Engineer: What surface does this nanobody cover on its target?

Analyst: It covers several strands and nearby loops of CusF, a copper/silver efflux protein from Alcaligenaceae. The structures and outcomes here all come from a predictive model, not from measurement, and real binding may differ.

Engineer: The target sequence is: MMRTSAISAFFSFSLRCSAVMAAVAVPLAGVSQAAEPAVQAKASGEVRRVDAANGKVTIKHGAIPELELGAMTLVYRISPELIVLVKPGDNIRFTATRTDGQYWVIAID

The starting nanobody is: QVQLVETGGGLVQPGGSLRLSCTASGFTGSFYVATWYRQAPGKQRELVAVIDVVDDEANYTDSVRGRFTISRDNTKNMVYLQMNSLKPEDTAVYYCNVDGVGSWGQGTQVTVSS

Numbering is sequential along each chain, not by an antibody scheme. What happens with the binder mutations Asp52Pro and Asp99Glu?

Analyst: Asp52 in CDR2 rests against target Thr73, and Asp99 in CDR3 has a backbone hydrogen bond with target Lys56. The calculation strongly disfavors this mutant. It has no reliable pose; proline may distort CDR2, but the two effects can't be separated.

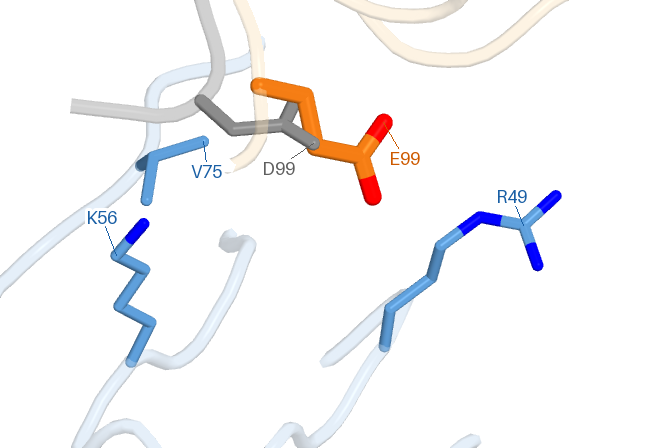
Asp99Glu is overlaid on the earlier pose near target Arg49, Lys56 and Val75, with the old side chain gray, the new orange and the target blue. In every panel, a dashed line is a polar contact in that particular model; only those that persist from model to model count as bonds in the text.

Engineer: And Val50Ile with Gly102Val?

Analyst: Val50 in CDR2 sits against target Met72, while Gly102 in CDR3 grazes target Arg77 and Gln102. The pair is heavily disfavored against the starting design. Its placement is uncertain, and added bulk at either site could be responsible.

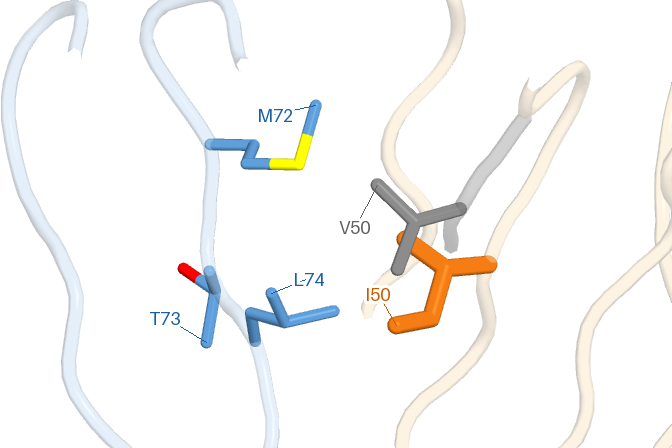
Val50Ile is shown with target Met72, Thr73 and Leu74.

Engineer: What about Val33Thr and Asp52Glu?

Analyst: Val33 in CDR1 meets target Val75, and Asp52 meets target Thr73. The calculation disfavors the combination. No dependable pose emerges; polarity beside a hydrophobic residue might hurt, as might the longer acid.

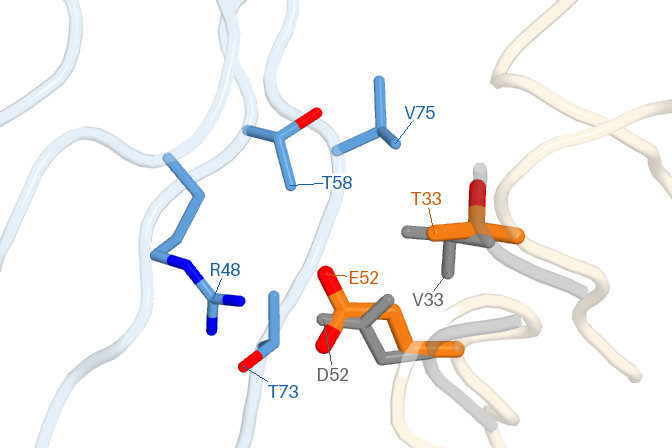
Asp52Glu and Val33Thr appear with target Arg48, Thr58, Thr73 and Val75.

Engineer: Asp55Asn on its own?

Analyst: Asp55 in CDR2 forms a salt bridge with target Arg48. The calculation shows no real preference. Asparagine only brushes that arginine, which suggests the bridge is dispensable.

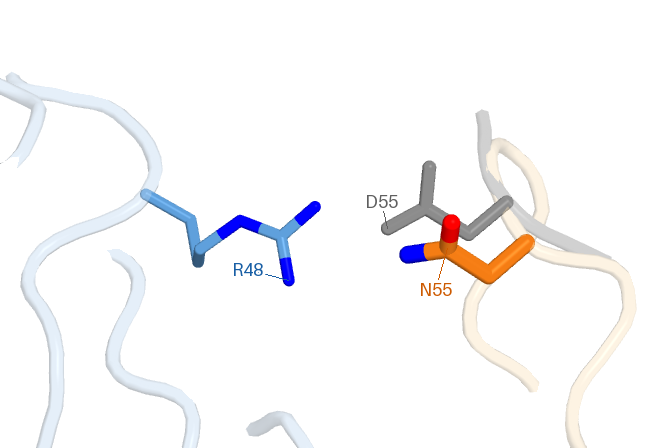
Asp55Asn is shown beside target Arg48.

Engineer: How do Tyr32Ala and Val54Gly fare?

Analyst: Tyr32 in CDR1 lies against target Arg49, which Val54 in CDR2 just reaches. This mutant is disfavored. Without a trustworthy pose, I can only suggest lost contact surface or a looser loop.

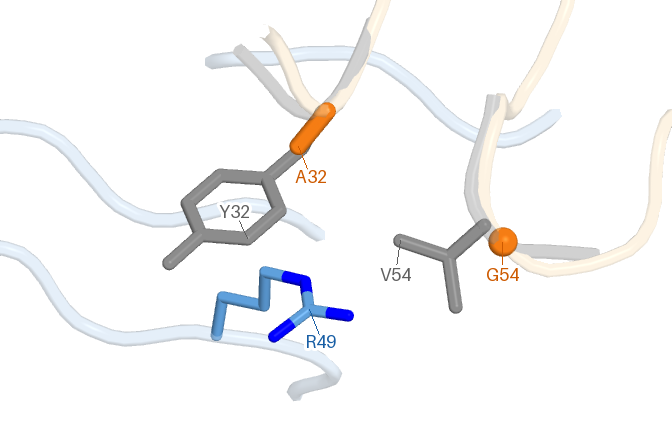
Tyr32Ala and Val54Gly are overlaid on the earlier pose beside target Arg49.

Engineer: And Asp52Gly with Glu57Arg?

Analyst: Asp52 contacts target Thr73, and Glu57 in CDR2 skims target Lys60 and Thr73. The calculation disfavors the pair and cannot place it with confidence. Arginine may repel the lysine, or glycine may slacken CDR2.

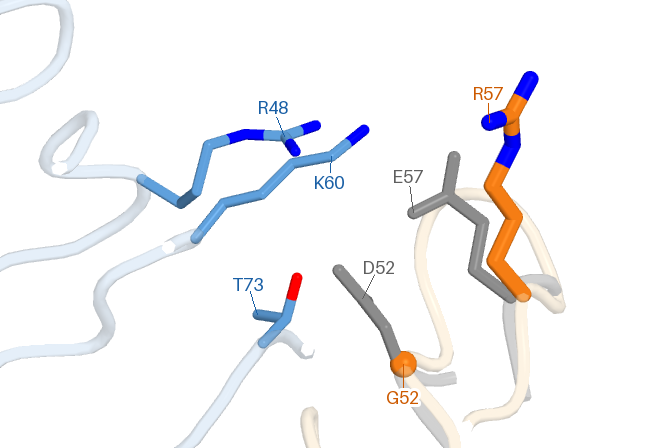
Asp52Gly and Glu57Arg are overlaid on the earlier pose with target Arg48, Lys60 and Thr73.

Engineer: What of Tyr32Trp and Asp99Asn?

Analyst: Tyr32 leans on target Arg49, and Asp99 has its backbone bond with target Lys56. Again the starting design is favored over the mutant. The pose is unresolved, though losing an acid near that lysine is one possible cost.

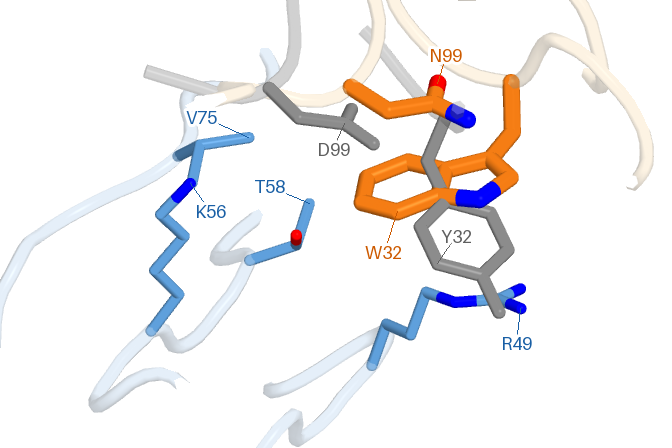
Tyr32Trp and Asp99Asn appear with target Arg49, Lys56, Thr58 and Val75.

Engineer: Tyr32Phe alone?

Analyst: That removes the hydroxyl from the ring touching target Arg49. It is neither favored nor disfavored. Phenylalanine keeps the contact, so the hydroxyl seems unnecessary.

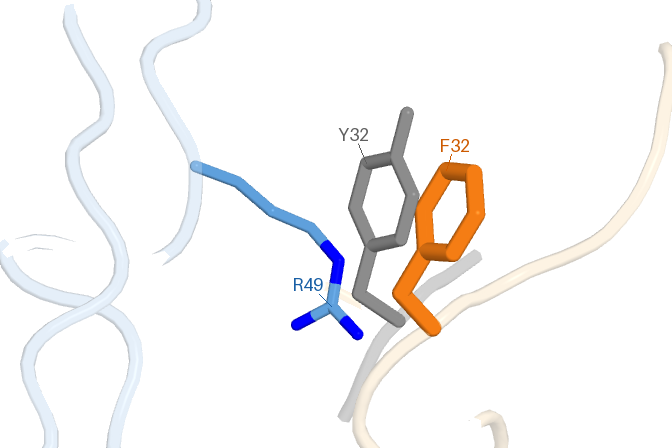
Tyr32Phe is shown beside target Arg49.

Engineer: What about Val54Thr and Gly102Thr?

Analyst: Val54 grazes target Arg49, and Gly102 grazes target Arg77 and Gln102. The calculation puts this mutant about level with the start. Thr54 now brushes target Arg48, and Thr102 keeps the same faint contacts, apparently adding little.

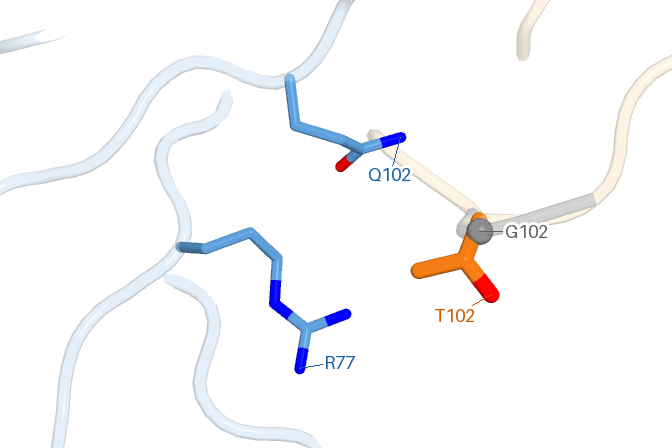
Gly102Thr appears with target Arg77 and Gln102.

Engineer: And Asp52Tyr with Asn59Gln?

Analyst: These CDR2 residues rest on target Thr73 and Met72, respectively. The mutant is strongly disfavored. There is no credible pose, but larger side chains may not fit against that strand.

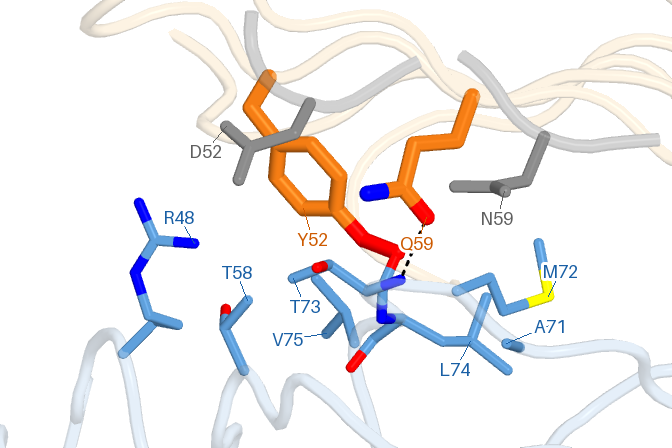
Asp52Tyr and Asn59Gln are shown with target Arg48, Thr58 and Ala71 through Val75.

Engineer: What does Tyr32Asp do?

Analyst: It swaps the ring against target Arg49 for an acid. The calculation is essentially indifferent. Aspartate keeps the contact and adds a salt bridge to that arginine, so an extra charge pair need not improve a design.

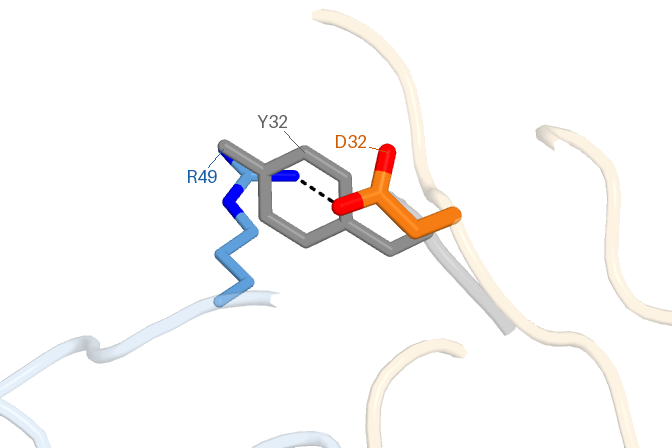
Tyr32Asp is shown beside target Arg49.

Engineer: And Gly100Ala?

Analyst: Gly100 in CDR3 has a backbone hydrogen bond with target Arg77. The calculation favors this mutant, which becomes the running best. Alanine keeps the bond and adds contact with target Val75. Its methyl probably fills a small hydrophobic gap and may steady the loop.

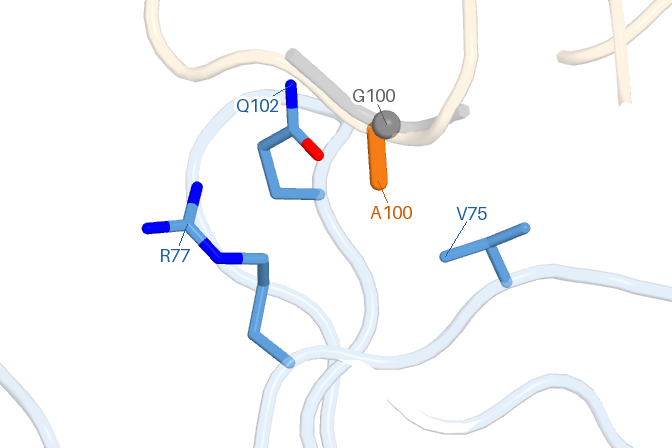
Gly100Ala appears with target Val75, Arg77 and Gln102.

Engineer: On top of Ala100, what about Val101Asp and Gly102Asp?

Analyst: In CDR3, Val101 has a backbone hydrogen bond with target Gln102, and Gly102 just reaches target Arg77. The pair is favored and carried forward. Asp101 keeps the bond and forms a salt bridge with target Lys56, while Asp102 forms one with target Arg77. Binder Trp104 loses contact with target Gly101. Matching these positive charges likely helps, though neither mutation is isolated.

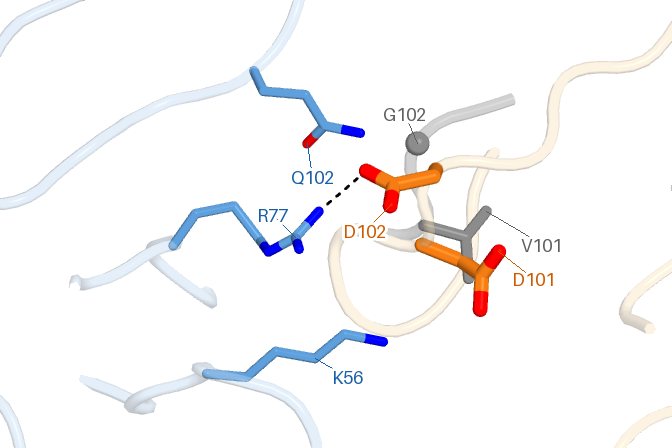
Val101Asp and Gly102Asp are shown with target Lys56, Arg77 and Gln102.

Engineer: How about Ser30Asn with Tyr32Lys?

Analyst: In CDR1, Ser30 has no consistent target contact, and Tyr32 lies against target Arg49. The calculation favors this mutant, so both mutations join the running best. Asn30 still lacks a steady partner, and Lys32 hardly touches the arginine. Elsewhere, binder Val54 settles against target Arg49, and binder Glu57 gains a hydrogen bond to target Thr73. The mutated residues' own contacts don't explain the gain; CDR2 may seat better.

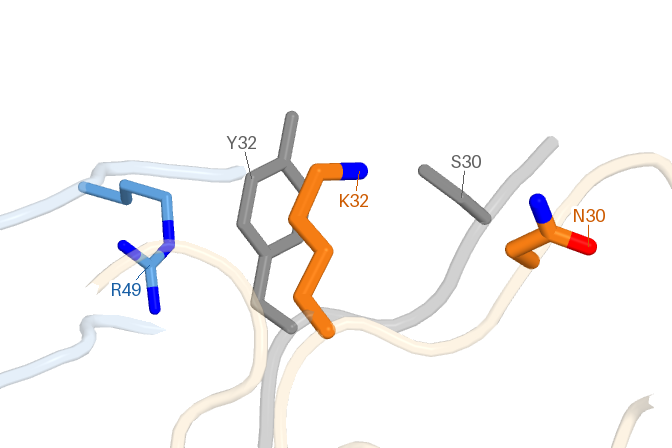
Tyr32Lys and Ser30Asn appear with target Arg49.

Engineer: And Val50Trp with Asp99Tyr?

Analyst: Val50 touches target Met72, and Asp99 has the backbone bond with target Lys56. Against the running best, this is strongly disfavored. No reliable pose results, and either large ring could crowd the interface.

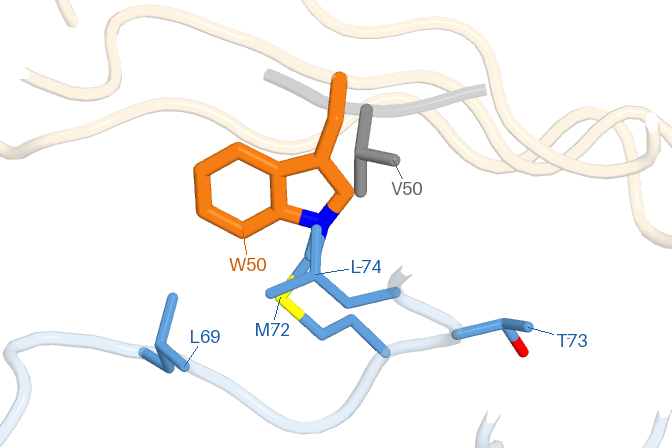
Val50Trp is shown with target Leu69, Met72, Thr73 and Leu74.

Engineer: Val33Met by itself?

Analyst: Val33 sits against target Val75. The calculation disfavors the mutation by a wide margin. Methionine reaches target Thr73, Leu74 and Val75, but binder Glu57 loses a salt bridge with target Lys60. The longer side chain probably shifts the fit despite touching more.

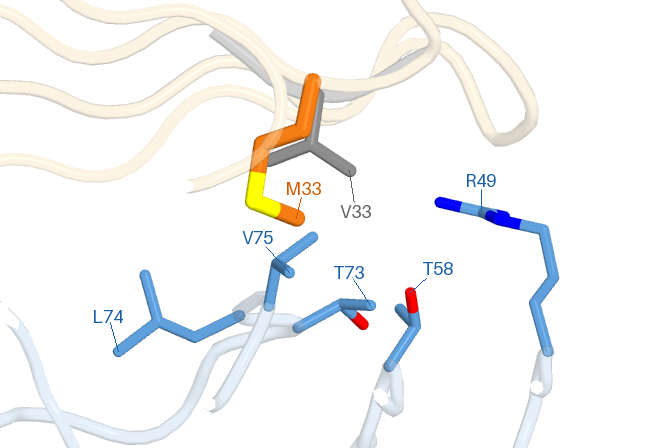
Val33Met appears with target Arg49, Thr58 and Thr73 through Val75.

Engineer: What about Val50Thr and Asp101Thr?

Analyst: Val50 meets target Met72. In the running best, Asp101 has its backbone bond with target Gln102 but no longer the salt bridge. This mutant is disfavored. Both contacts survive, so they don't explain it; polarity beside methionine or the lost negative charge might.

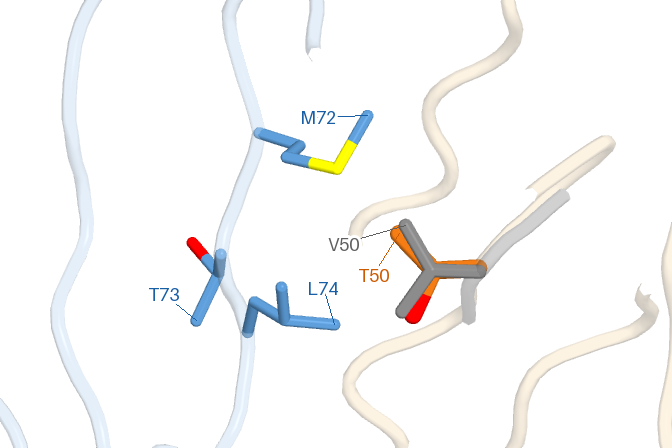
Val50Thr is shown with target Met72, Thr73 and Leu74.

Engineer: Which design is best overall?

Analyst: The one carrying Ser30Asn, Tyr32Lys, Gly100Ala, Val101Asp and Gly102Asp. The calculation strongly favors it over the start and predicts its interface confidently.

Its sequence is: QVQLVETGGGLVQPGGSLRLSCTASGFTGNFKVATWYRQAPGKQRELVAVIDVVDDEANYTDSVRGRFTISRDNTKNMVYLQMNSLKPEDTAVYYCNVDADDSWGQGTQVTVSS

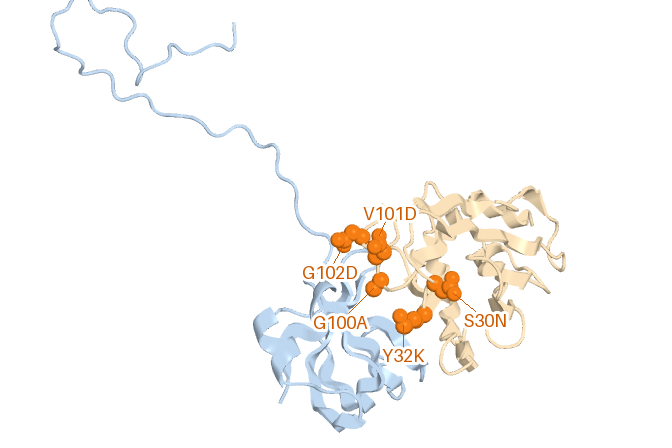
The final complex shows the target in pale blue and the binder in pale orange, with mutated side chains as orange spheres.

Engineer: So what does this target want from a binder?

Analyst: The predictions favor compact nonpolar side chains on its hydrophobic strand: binder Val33 and Ala100 against target Val75, and binder Val50 against target Met72. The framework takes part too, with Leu47 on target Leu69, Met72 and Leu74, and Tyr37 on target Gly101 and Tyr103.

Around that patch, they favor acids facing the target's basic residues. Binder Asp52, Glu57 and Asp102 pair with target Arg49, Lys60 and Arg77, respectively, while binder positions 99 to 101 supply backbone hydrogen bonds. Not every bridge matters: removing one at binder position 55 or adding one at 32 changes little, and position 32 needs no ring.

The clearest thing to avoid is a long side chain like methionine at binder position 33. Every mutant that replaces binder Val50, Asp52 or Asp99 is also disfavored, so keeping them is prudent, though each of those mutations comes paired with another.